# Nanobody variants against MOB kinase activator 2

The target was MOB kinase activator 2 isoform X1 from Euteleostomi, possibly a single domain of it. The binding site spanned helices, strands and loops, mixing hydrophobic and acidic side chains.

Target sequence: MVALTVLPPGVDQAEWLASNTVAFFKHINLFSSALSEFCTPSTCPTACGPGDTVYVWTDDHGRKLKCSAPLYFDYAMSYIQELLTDEEVFPTKAGKKQLFMLNSCPSTCPNFKPVSFINFFPGSVFPTGFVFLVQKVFLLFFRTLAHIYCSHYRETLALGLHPHLNTLFAHLTLFCQQHSLLDPEDTEPMQDLITALGQQA

Starting nanobody (VHH): DVQLQESGGGLVQAGGSLRLSCAASGSLTGFISVGWWRQAPGKEREFVARIIGGQVDSLADSVKGRFTISIDSAENTLALQMNRLKPEDTAVYYCFAKFGREYWGQGTQVTVSS

Predicted structure:
């Protein structure tokens, strides 16, 4: 797990962040879609996280929207998709290369081998504000998994998806820690779980 | 819809300075990209300067060293400081913002006389 989150020698930080952002988006979007039928306006009339935290969406007009969890996370995934497809933020035109979705959500086992073709943005020029945009994206990734733990863990268990959730969350939180992508205030309500999963990894 | 309104255009002599402002009905820091484009008579609209993720990202080569772009978060305005103006800078200047959808202001005329 740690070897897969640390910036490899000779790899540009922005390229590393971009590749992993795409990979986490794929995995979190797929995982959350498996539970989407259980997250409805009636079951989740607000977007709740741990400790009775309520997530409030700020739209592109600056308006603060208190919305249901499914609507909140639909806004979040749409925001992330707009960033990932914006050529000024995630350039794909350096050499006309196609954007690869990484299959590098790592196993935490000692025999895990990273994907050898991880340079999906070679020679790309990222905007000066790239890391700040990535931080916003990773906060939304964290909130998505936090909501699932808090509101949909019974369904996760019933579907046998809890090992995948635990691995994905452990990988996400370790990656954020290695690259300073989340404030401690945002992760504190989940810190006991983060610590427990990091010891088992 | 987000509305963008430019101000500060006008007539100025070559070598002079001018400061453009753009007021937005929504939060400028909420957009992926904000910036300035310009269009001279009979020409296509061309890029001038942009901010991405709250940081100055790029300026057109023709304006580097002369123009400065900034956001005033407290007033929610986007500014373009234009120094050492040339007759070639004469154009309508447009405020631009993007978050998936593109938003454009009405434009403000800048005329640089010899």
């Amino acid at each position: 797990m740690v070897a897969l989150t640390v910036l490899p020698p000779g790899v540009d930080q922005a390229e590393w962040l971009a590749s992993n952002t795409v990979a986490f988006f794929k995995h979190i979007n797929l995982f959350s879609s498996a539970l989407s039928e259980f997250c409805t306006p009636s079951t989740c009339p607000t977007a709740c996280g741990p400790g009775d935290t309520v997530y409030v969406w700020t739209d592109d007009h600056g308006r603060k929207l208190k919305c249901s969890a499914p609507l909140y996370f639909d806004y979040a995934m749409s925001y992330i998709q707009e960033l990932l497809t914006d050529e000024e933020v995630f350039p794909t035109k350096a050499g006309k290369k196609q954007l690869f979705m990484l299959n590098s959500c790592p196993s935490t086992c000692p025999n895990f081998k990273p994907v050898s073709f991880i340079n999906f943005f070679p020679g790309s020029v990222f905007p000066t504000g790239f890391v700040f945009l990535v931080q916003k994206v990773f906060l939304l990734f964290f909130r998505t998994l936090a909501h699932i733990y808090c509101s949909h863990y019974r369904e996760t268990l019933a579907l046998g998806l809890h090992p995948h959730l635990n691995t994905l969350f452990a990988h996400l939180t370790l990656f954020c820690q290695q690259h300073s992508l989340l404030d401690p205030e945002d992760t504190e309500p989940m810190q006991d779980l983060i610590t427990a999963l990091g010891q088992q990894a | 819809d987000v509305q963008l309104q430019e101000s500060g255009g006008g007539l100025v002599q070559a070598g002079g300075s001018l400061r453009l402002s753009c007021a937005a009905s929504g939060s400028l820091t909420g957009f992926i990209s904000v910036g300035w484009w310009r269009q001279a008579p009979g020409k296509e609209r061309e890029f001038v300067a942009r901010i991405i993720g709250g940081q100055v990202d790029s300026l057109a080569d023709s304006v580097k060293g002369r123009f400065t772009i900034s956001i005033d978060s407290a007033e929610n305005t986007l500014a373009l400081q234009m120094n050492r103006l040339k007759p070639e800078d004469t154009a309508v200047y447009y405020c631009f913002a993007k978050f998936g959808r593109e938003y454009w202001g009405q434009g403000t005329q800048v005329t640089v006389s010899s």

All structures and outcomes were computed rather than measured, with each effect resting on a model's assessment of the predicted interface. Numbering is sequential along each chain and follows no antibody scheme. Each variant was compared with its parent, the best design at that point.

## 1. I52L and G53S

In CDR2, Ile52 rested against target Pro127, while Gly53 grazed target Gly129, Phe132 and Leu133. The variant's predicted binding fell far below the parent's. No reliable pose emerged; altered branching or the added serine side chain may have crowded the loop.

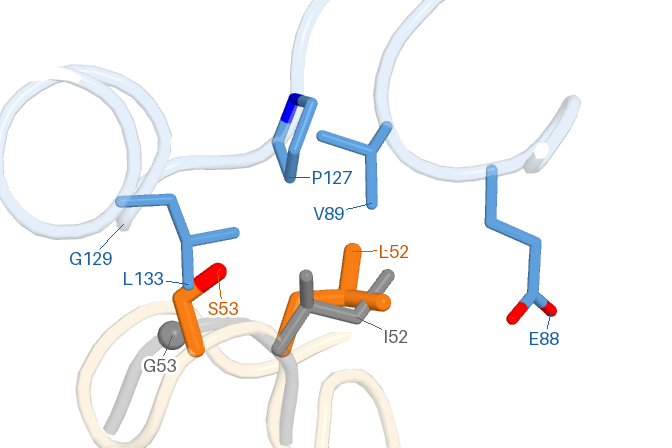
I52L and G53S laid onto the parent's pose, with old side chains gray, new ones orange, and target Glu88, Val89, Pro127, Gly129 and Leu133 blue. Here and below, any dashes link polar atoms that lie close in one sampled model; the text follows the consensus of the predictions, so the two can differ.

## 2. G26L and V56I

CDR1 Gly26 lightly touched target Asp60 and His61, and CDR2 Val56 brushed target Thr128. With both mutations, the nanobody was predicted to bind about as tightly, and the parent was retained. Leu26 packed against the same target pair, and binder Ser27 gained a backbone hydrogen bond with Asp60, to no evident benefit. Ile56 still only brushed Thr128.

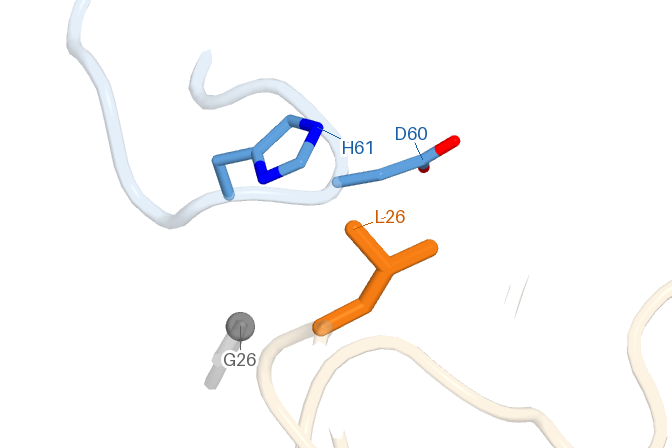
G26L beside target Asp60 and His61.

## 3. S33Y and D57V

CDR1 Ser33 skimmed target Glu88, while CDR2 Asp57 lay against target Pro127 and hydrogen-bonded to the Thr128 backbone. Recognition was predicted to continue essentially unaltered, and neither mutation was kept. In a shifted pose, Tyr33 packed against and hydrogen-bonded to target Asp86, while Val57 had no stable contact. Gains and losses may have cancelled.

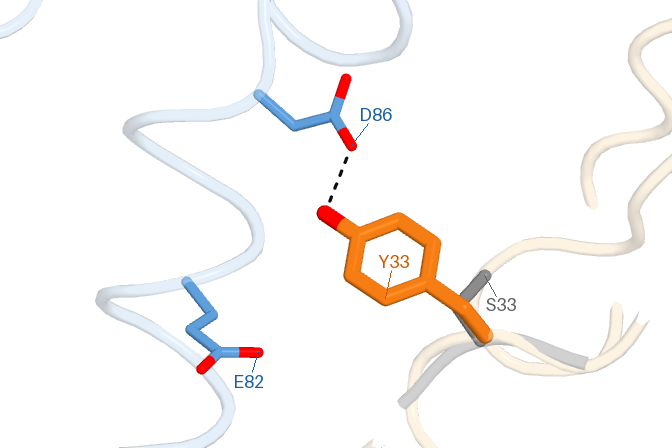
S33Y near target Glu82 and Asp86, with the parent laid onto the new pose.

## 4. S33F and K98L

Binder Ser33 scarcely reached target Glu88, whereas CDR3 Lys98 formed salt bridges with target Asp86 and Glu88. The pair seemed to hurt modelled binding severely. The complex could not be placed reliably. Removing a positive charge beside acidic residues was a plausible cause, though the bulky phenylalanine could have contributed.

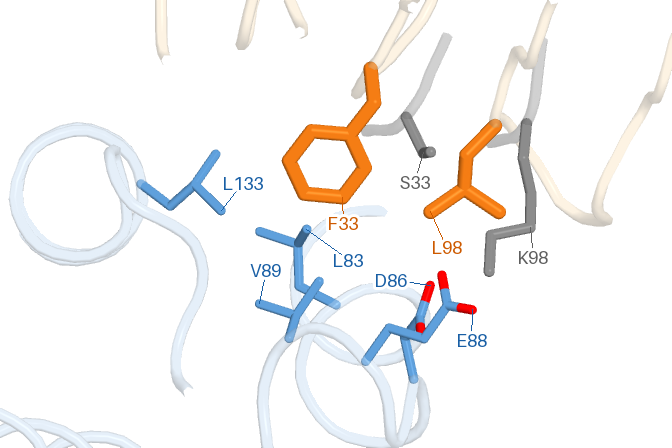
K98L and S33F with target Leu83, Asp86, Glu88, Val89 and Leu133.

## 5. I32V and Y103E

CDR1 Ile32 packed against target Leu83, and CDR3 Tyr103 hydrogen-bonded to target Asp60. This variant outperformed the parent in predicted binding and replaced it.

Val32 contacted both Leu83 and Leu133 of the target, while Glu103 had no steady partner. CDR3 gained contacts: Phe99 met target Leu83, the Gly100 backbone hydrogen-bonded to target Glu82, and Arg101 formed a salt bridge with target Asp60. Binder Lys98 lost its bridge to Glu88. The smaller valine may have let the loops settle against the helices, but neither mutation was tested alone.

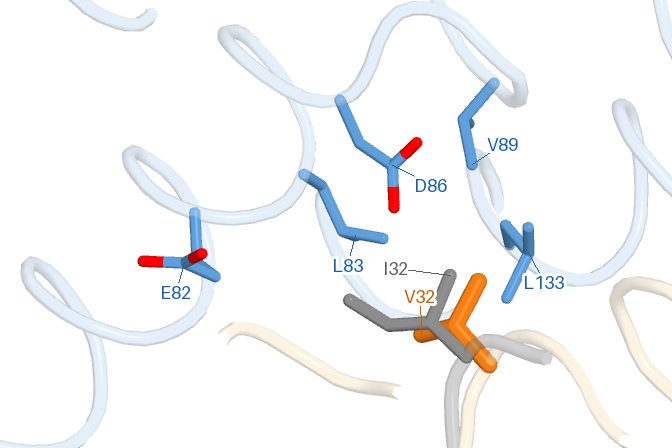
I32V among target Glu82, Leu83, Asp86, Val89 and Leu133.

## 6. Q55V and D57T

In the starting design, CDR2 Gln55 lay against target Thr128, Gly129 and Phe132, and binder Asp57 engaged target Pro127 and Thr128. With these mutations, the nanobody was predicted to bind more tightly, and it became the parent.

The pose shifted, with Val55 against target Phe132 and Leu133 and Thr57 lacking a stable contact. Binder Val32 exchanged target Leu133 for Tyr79, and binder Ser33 and Arg50 lost polar links to target Glu88. A compact nonpolar side chain plausibly suited the hydrophobic helix face better than glutamine, although releasing the Asp57 contacts could also have mattered.

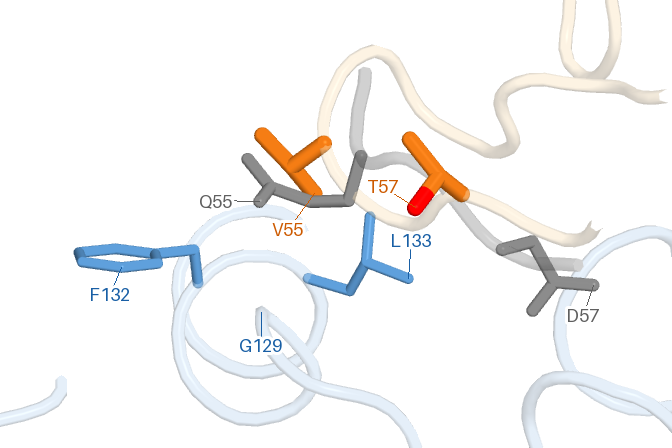
Q55V and D57T with target Gly129, Phe132 and Leu133, the parent laid onto the new pose.

## 7. G30S and S58K

CDR1 Gly30 grazed target Thr58, Asp59 and Asp60, and CDR2 Ser58 touched and hydrogen-bonded to target Glu88. Recognition was expected to stay about the same, so the parent stood. Ser30 made only faint contacts, and Lys58 formed a salt bridge with Glu88, perhaps just trading one polar interaction for another.

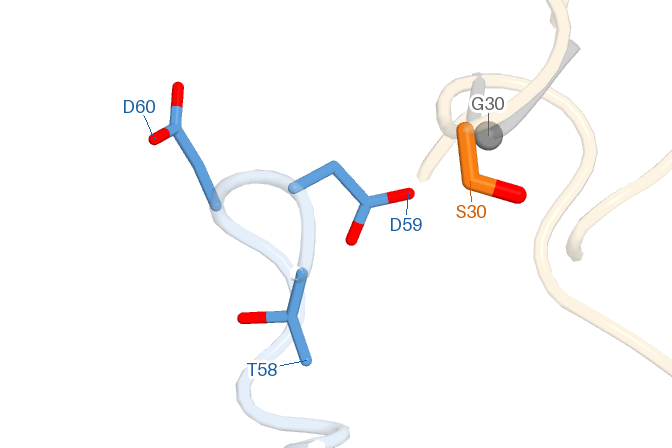
G30S near target Thr58, Asp59 and Asp60.

## 8. V55L and G100T

Binder Val55 sat on target Phe132 and Leu133, and the backbone of binder Gly100 hydrogen-bonded to target Glu82. The pair seemed to hurt predicted binding. Leu55 kept both hydrophobic partners, but Thr100 lost the hydrogen bond and only brushed target Asp60. Threonine may have restricted a backbone shape open to glycine, though leucine's extra bulk was not ruled out.

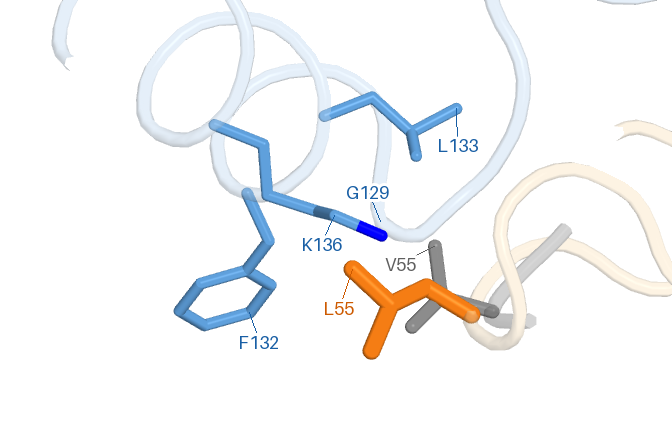
V55L beside target Gly129, Phe132, Leu133 and Lys136.

## 9. V32N and F99W

Binder Val32 nestled among target Tyr79, Glu82 and Leu83, and binder Phe99 lay against target Ser78 and Tyr79. The variant's computed binding greatly underperformed the parent's. With no dependable pose, the cause was uncertain: burying a polar amide and fitting a larger ring could each have been costly.

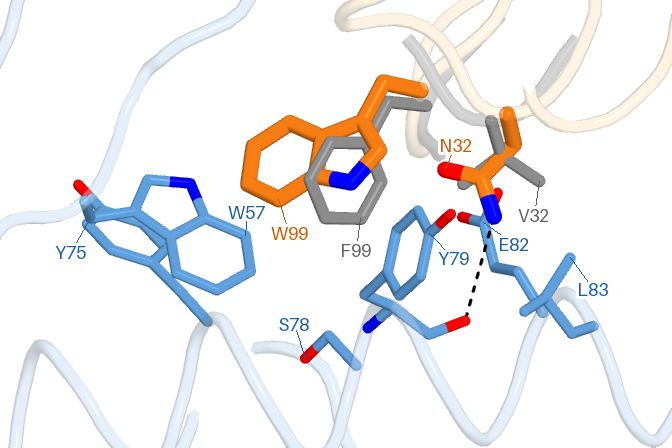
F99W and V32N with target Trp57, Tyr75, Ser78, Tyr79, Glu82 and Leu83.

## 10. V56S and K98H

Binder Val56 contacted target Pro127, Gly129 and Leu133, and binder Lys98 now formed a salt bridge with target Glu82. With these mutations, the nanobody was predicted to bind far less tightly. Its placement was unresolved. Serine offers little hydrophobic surface and histidine is short and mostly neutral, so both interactions may have suffered.

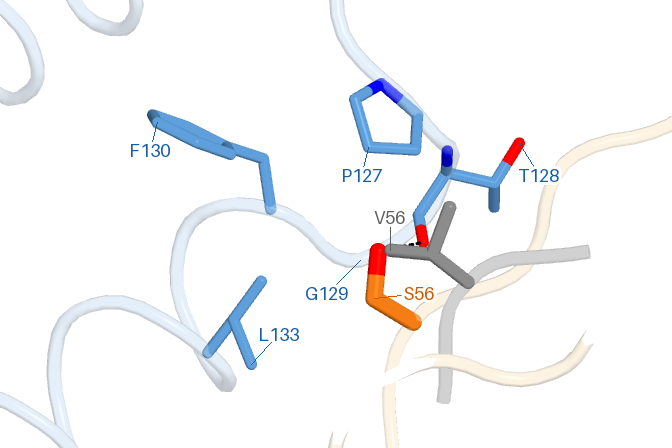
V56S near target Pro127, Thr128, Gly129, Phe130 and Leu133.

## 11. V32I and V55A

Binder Val32 touched target Tyr79, Glu82 and Leu83, while binder Val55 covered target Phe132 and Leu133. Recognition was predicted to deteriorate sharply. No trustworthy pose resulted. Isoleucine, accommodated in the starting pose, may have been too large for the shifted one, or alanine too small to cover its patch.

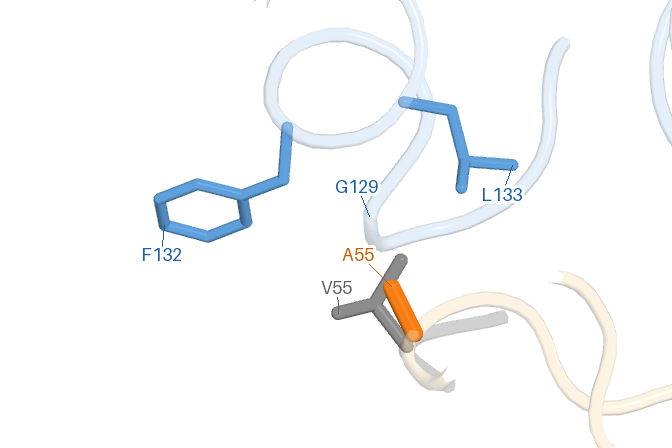
V55A beside target Gly129, Phe132 and Leu133.

## 12. I52N and G100I

Binder Ile52 now packed against target Glu88 and Val89, and binder Gly100 held its backbone hydrogen bond to target Glu82. The pair looked very damaging to modelled binding. The pose was uncertain, but lost nonpolar packing at position 52 or crowding at position 100 could account for the drop.

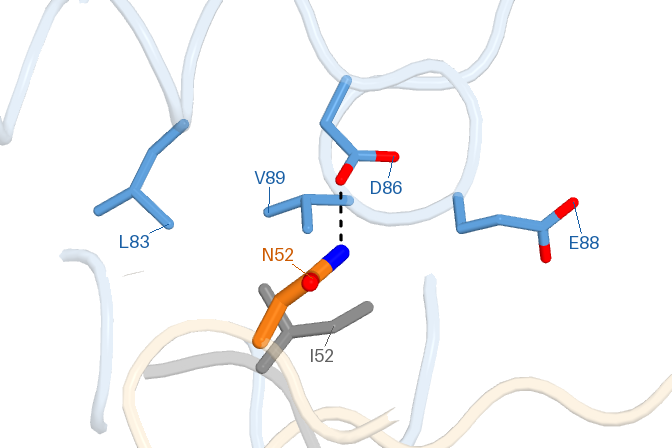
I52N with target Leu83, Asp86, Glu88 and Val89.

## 13. G26R and E103Y

Binder Gly26 skimmed target Asp60, His61 and Gly62, and binder Glu103 had no steady contact. The variant, which restored the original Tyr103, outperformed the parent in predicted binding and was carried forward.

Neither new side chain engaged the target consistently, and binder Val2 and Phe31 lost their packing against Asp60, so contacts did not explain the gain. A more positive nanobody may have better complemented the acidic site.

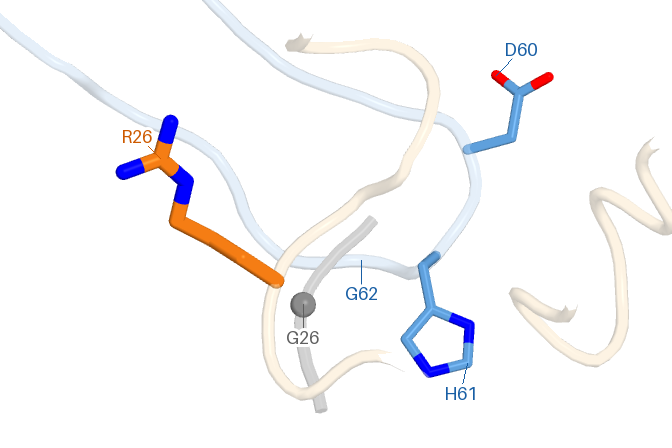
G26R near target Asp60, His61 and Gly62.

## 14. S58H and G100N

Binder Ser58 rested on target Glu88, and binder Gly100 hydrogen-bonded through its backbone to target Glu82. With both replaced, the nanobody was predicted to bind much less tightly. His58 and Asn100 preserved those contacts, but binder Lys98 lost its salt bridge to Glu82. The nearby asparagine may have disturbed it, although the histidine's part was not separated.

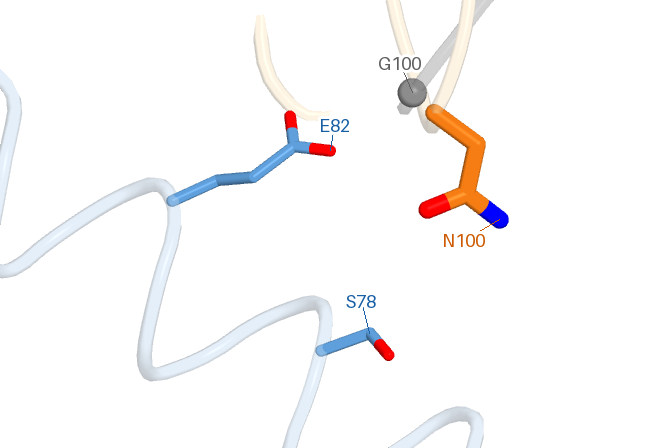
G100N beside target Ser78 and Glu82.

## 15. V32I and V56I

Binder Val32 packed against target Tyr79, Glu82 and Leu83, and binder Val56 against target Pro127, Gly129 and Leu133. Recognition was expected to deteriorate greatly. No convincing pose was found. Both isoleucines had been tolerated in variant 2, suggesting that the later pose left less room for an extra methyl group at one or both positions.

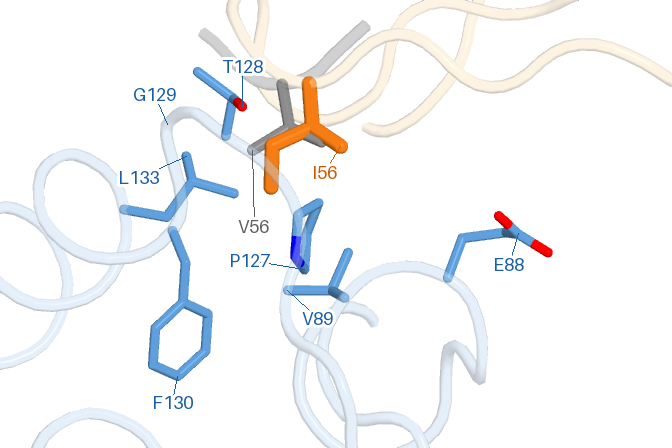
V56I with target Glu88, Val89, Pro127 through Phe130, and Leu133.

## The best design and what the target favored

Variant 13 was the best overall, with predicted binding far better than the start's and a confidently modelled interface. It differed from the start by G26R, I32V, Q55V and D57T.

Final sequence: DVQLQESGGGLVQAGGSLRLSCAASRSLTGFVSVGWWRQAPGKEREFVARIIGGVVTSLADSVKGRFTISIDSAENTLALQMNRLKPEDTAVYYCFAKFGREYWGQGTQVTVSS

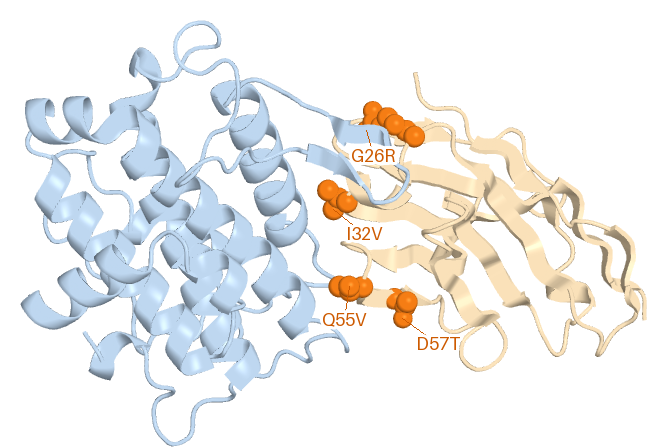
The whole final complex, with the target pale blue, the nanobody pale orange and side chains that differ from the start as orange spheres.

The predictions favored compact hydrophobic side chains on the binder: Val32 against target Tyr79 and Leu83, Val55 against target Phe132 and Leu133, Val56 against target Pro127 and Leu133, and Ile52 against target Glu88 and Val89. In CDR3, they favored aromatic Phe99 along target Tyr75, Ser78 and Tyr79, with positively charged Lys98 and the Gly100 backbone both engaging target Glu82. Binder Arg50 added a salt bridge to target Asp86, while peripheral positions 26 and 30 appeared more permissive.

Because mutations came in pairs, individual preferences remained inferences. Within that limit, the predictions argued against making the hydrophobic positions polar, resizing the valines in the final pose, replacing Lys98 or giving position 100 a side chain.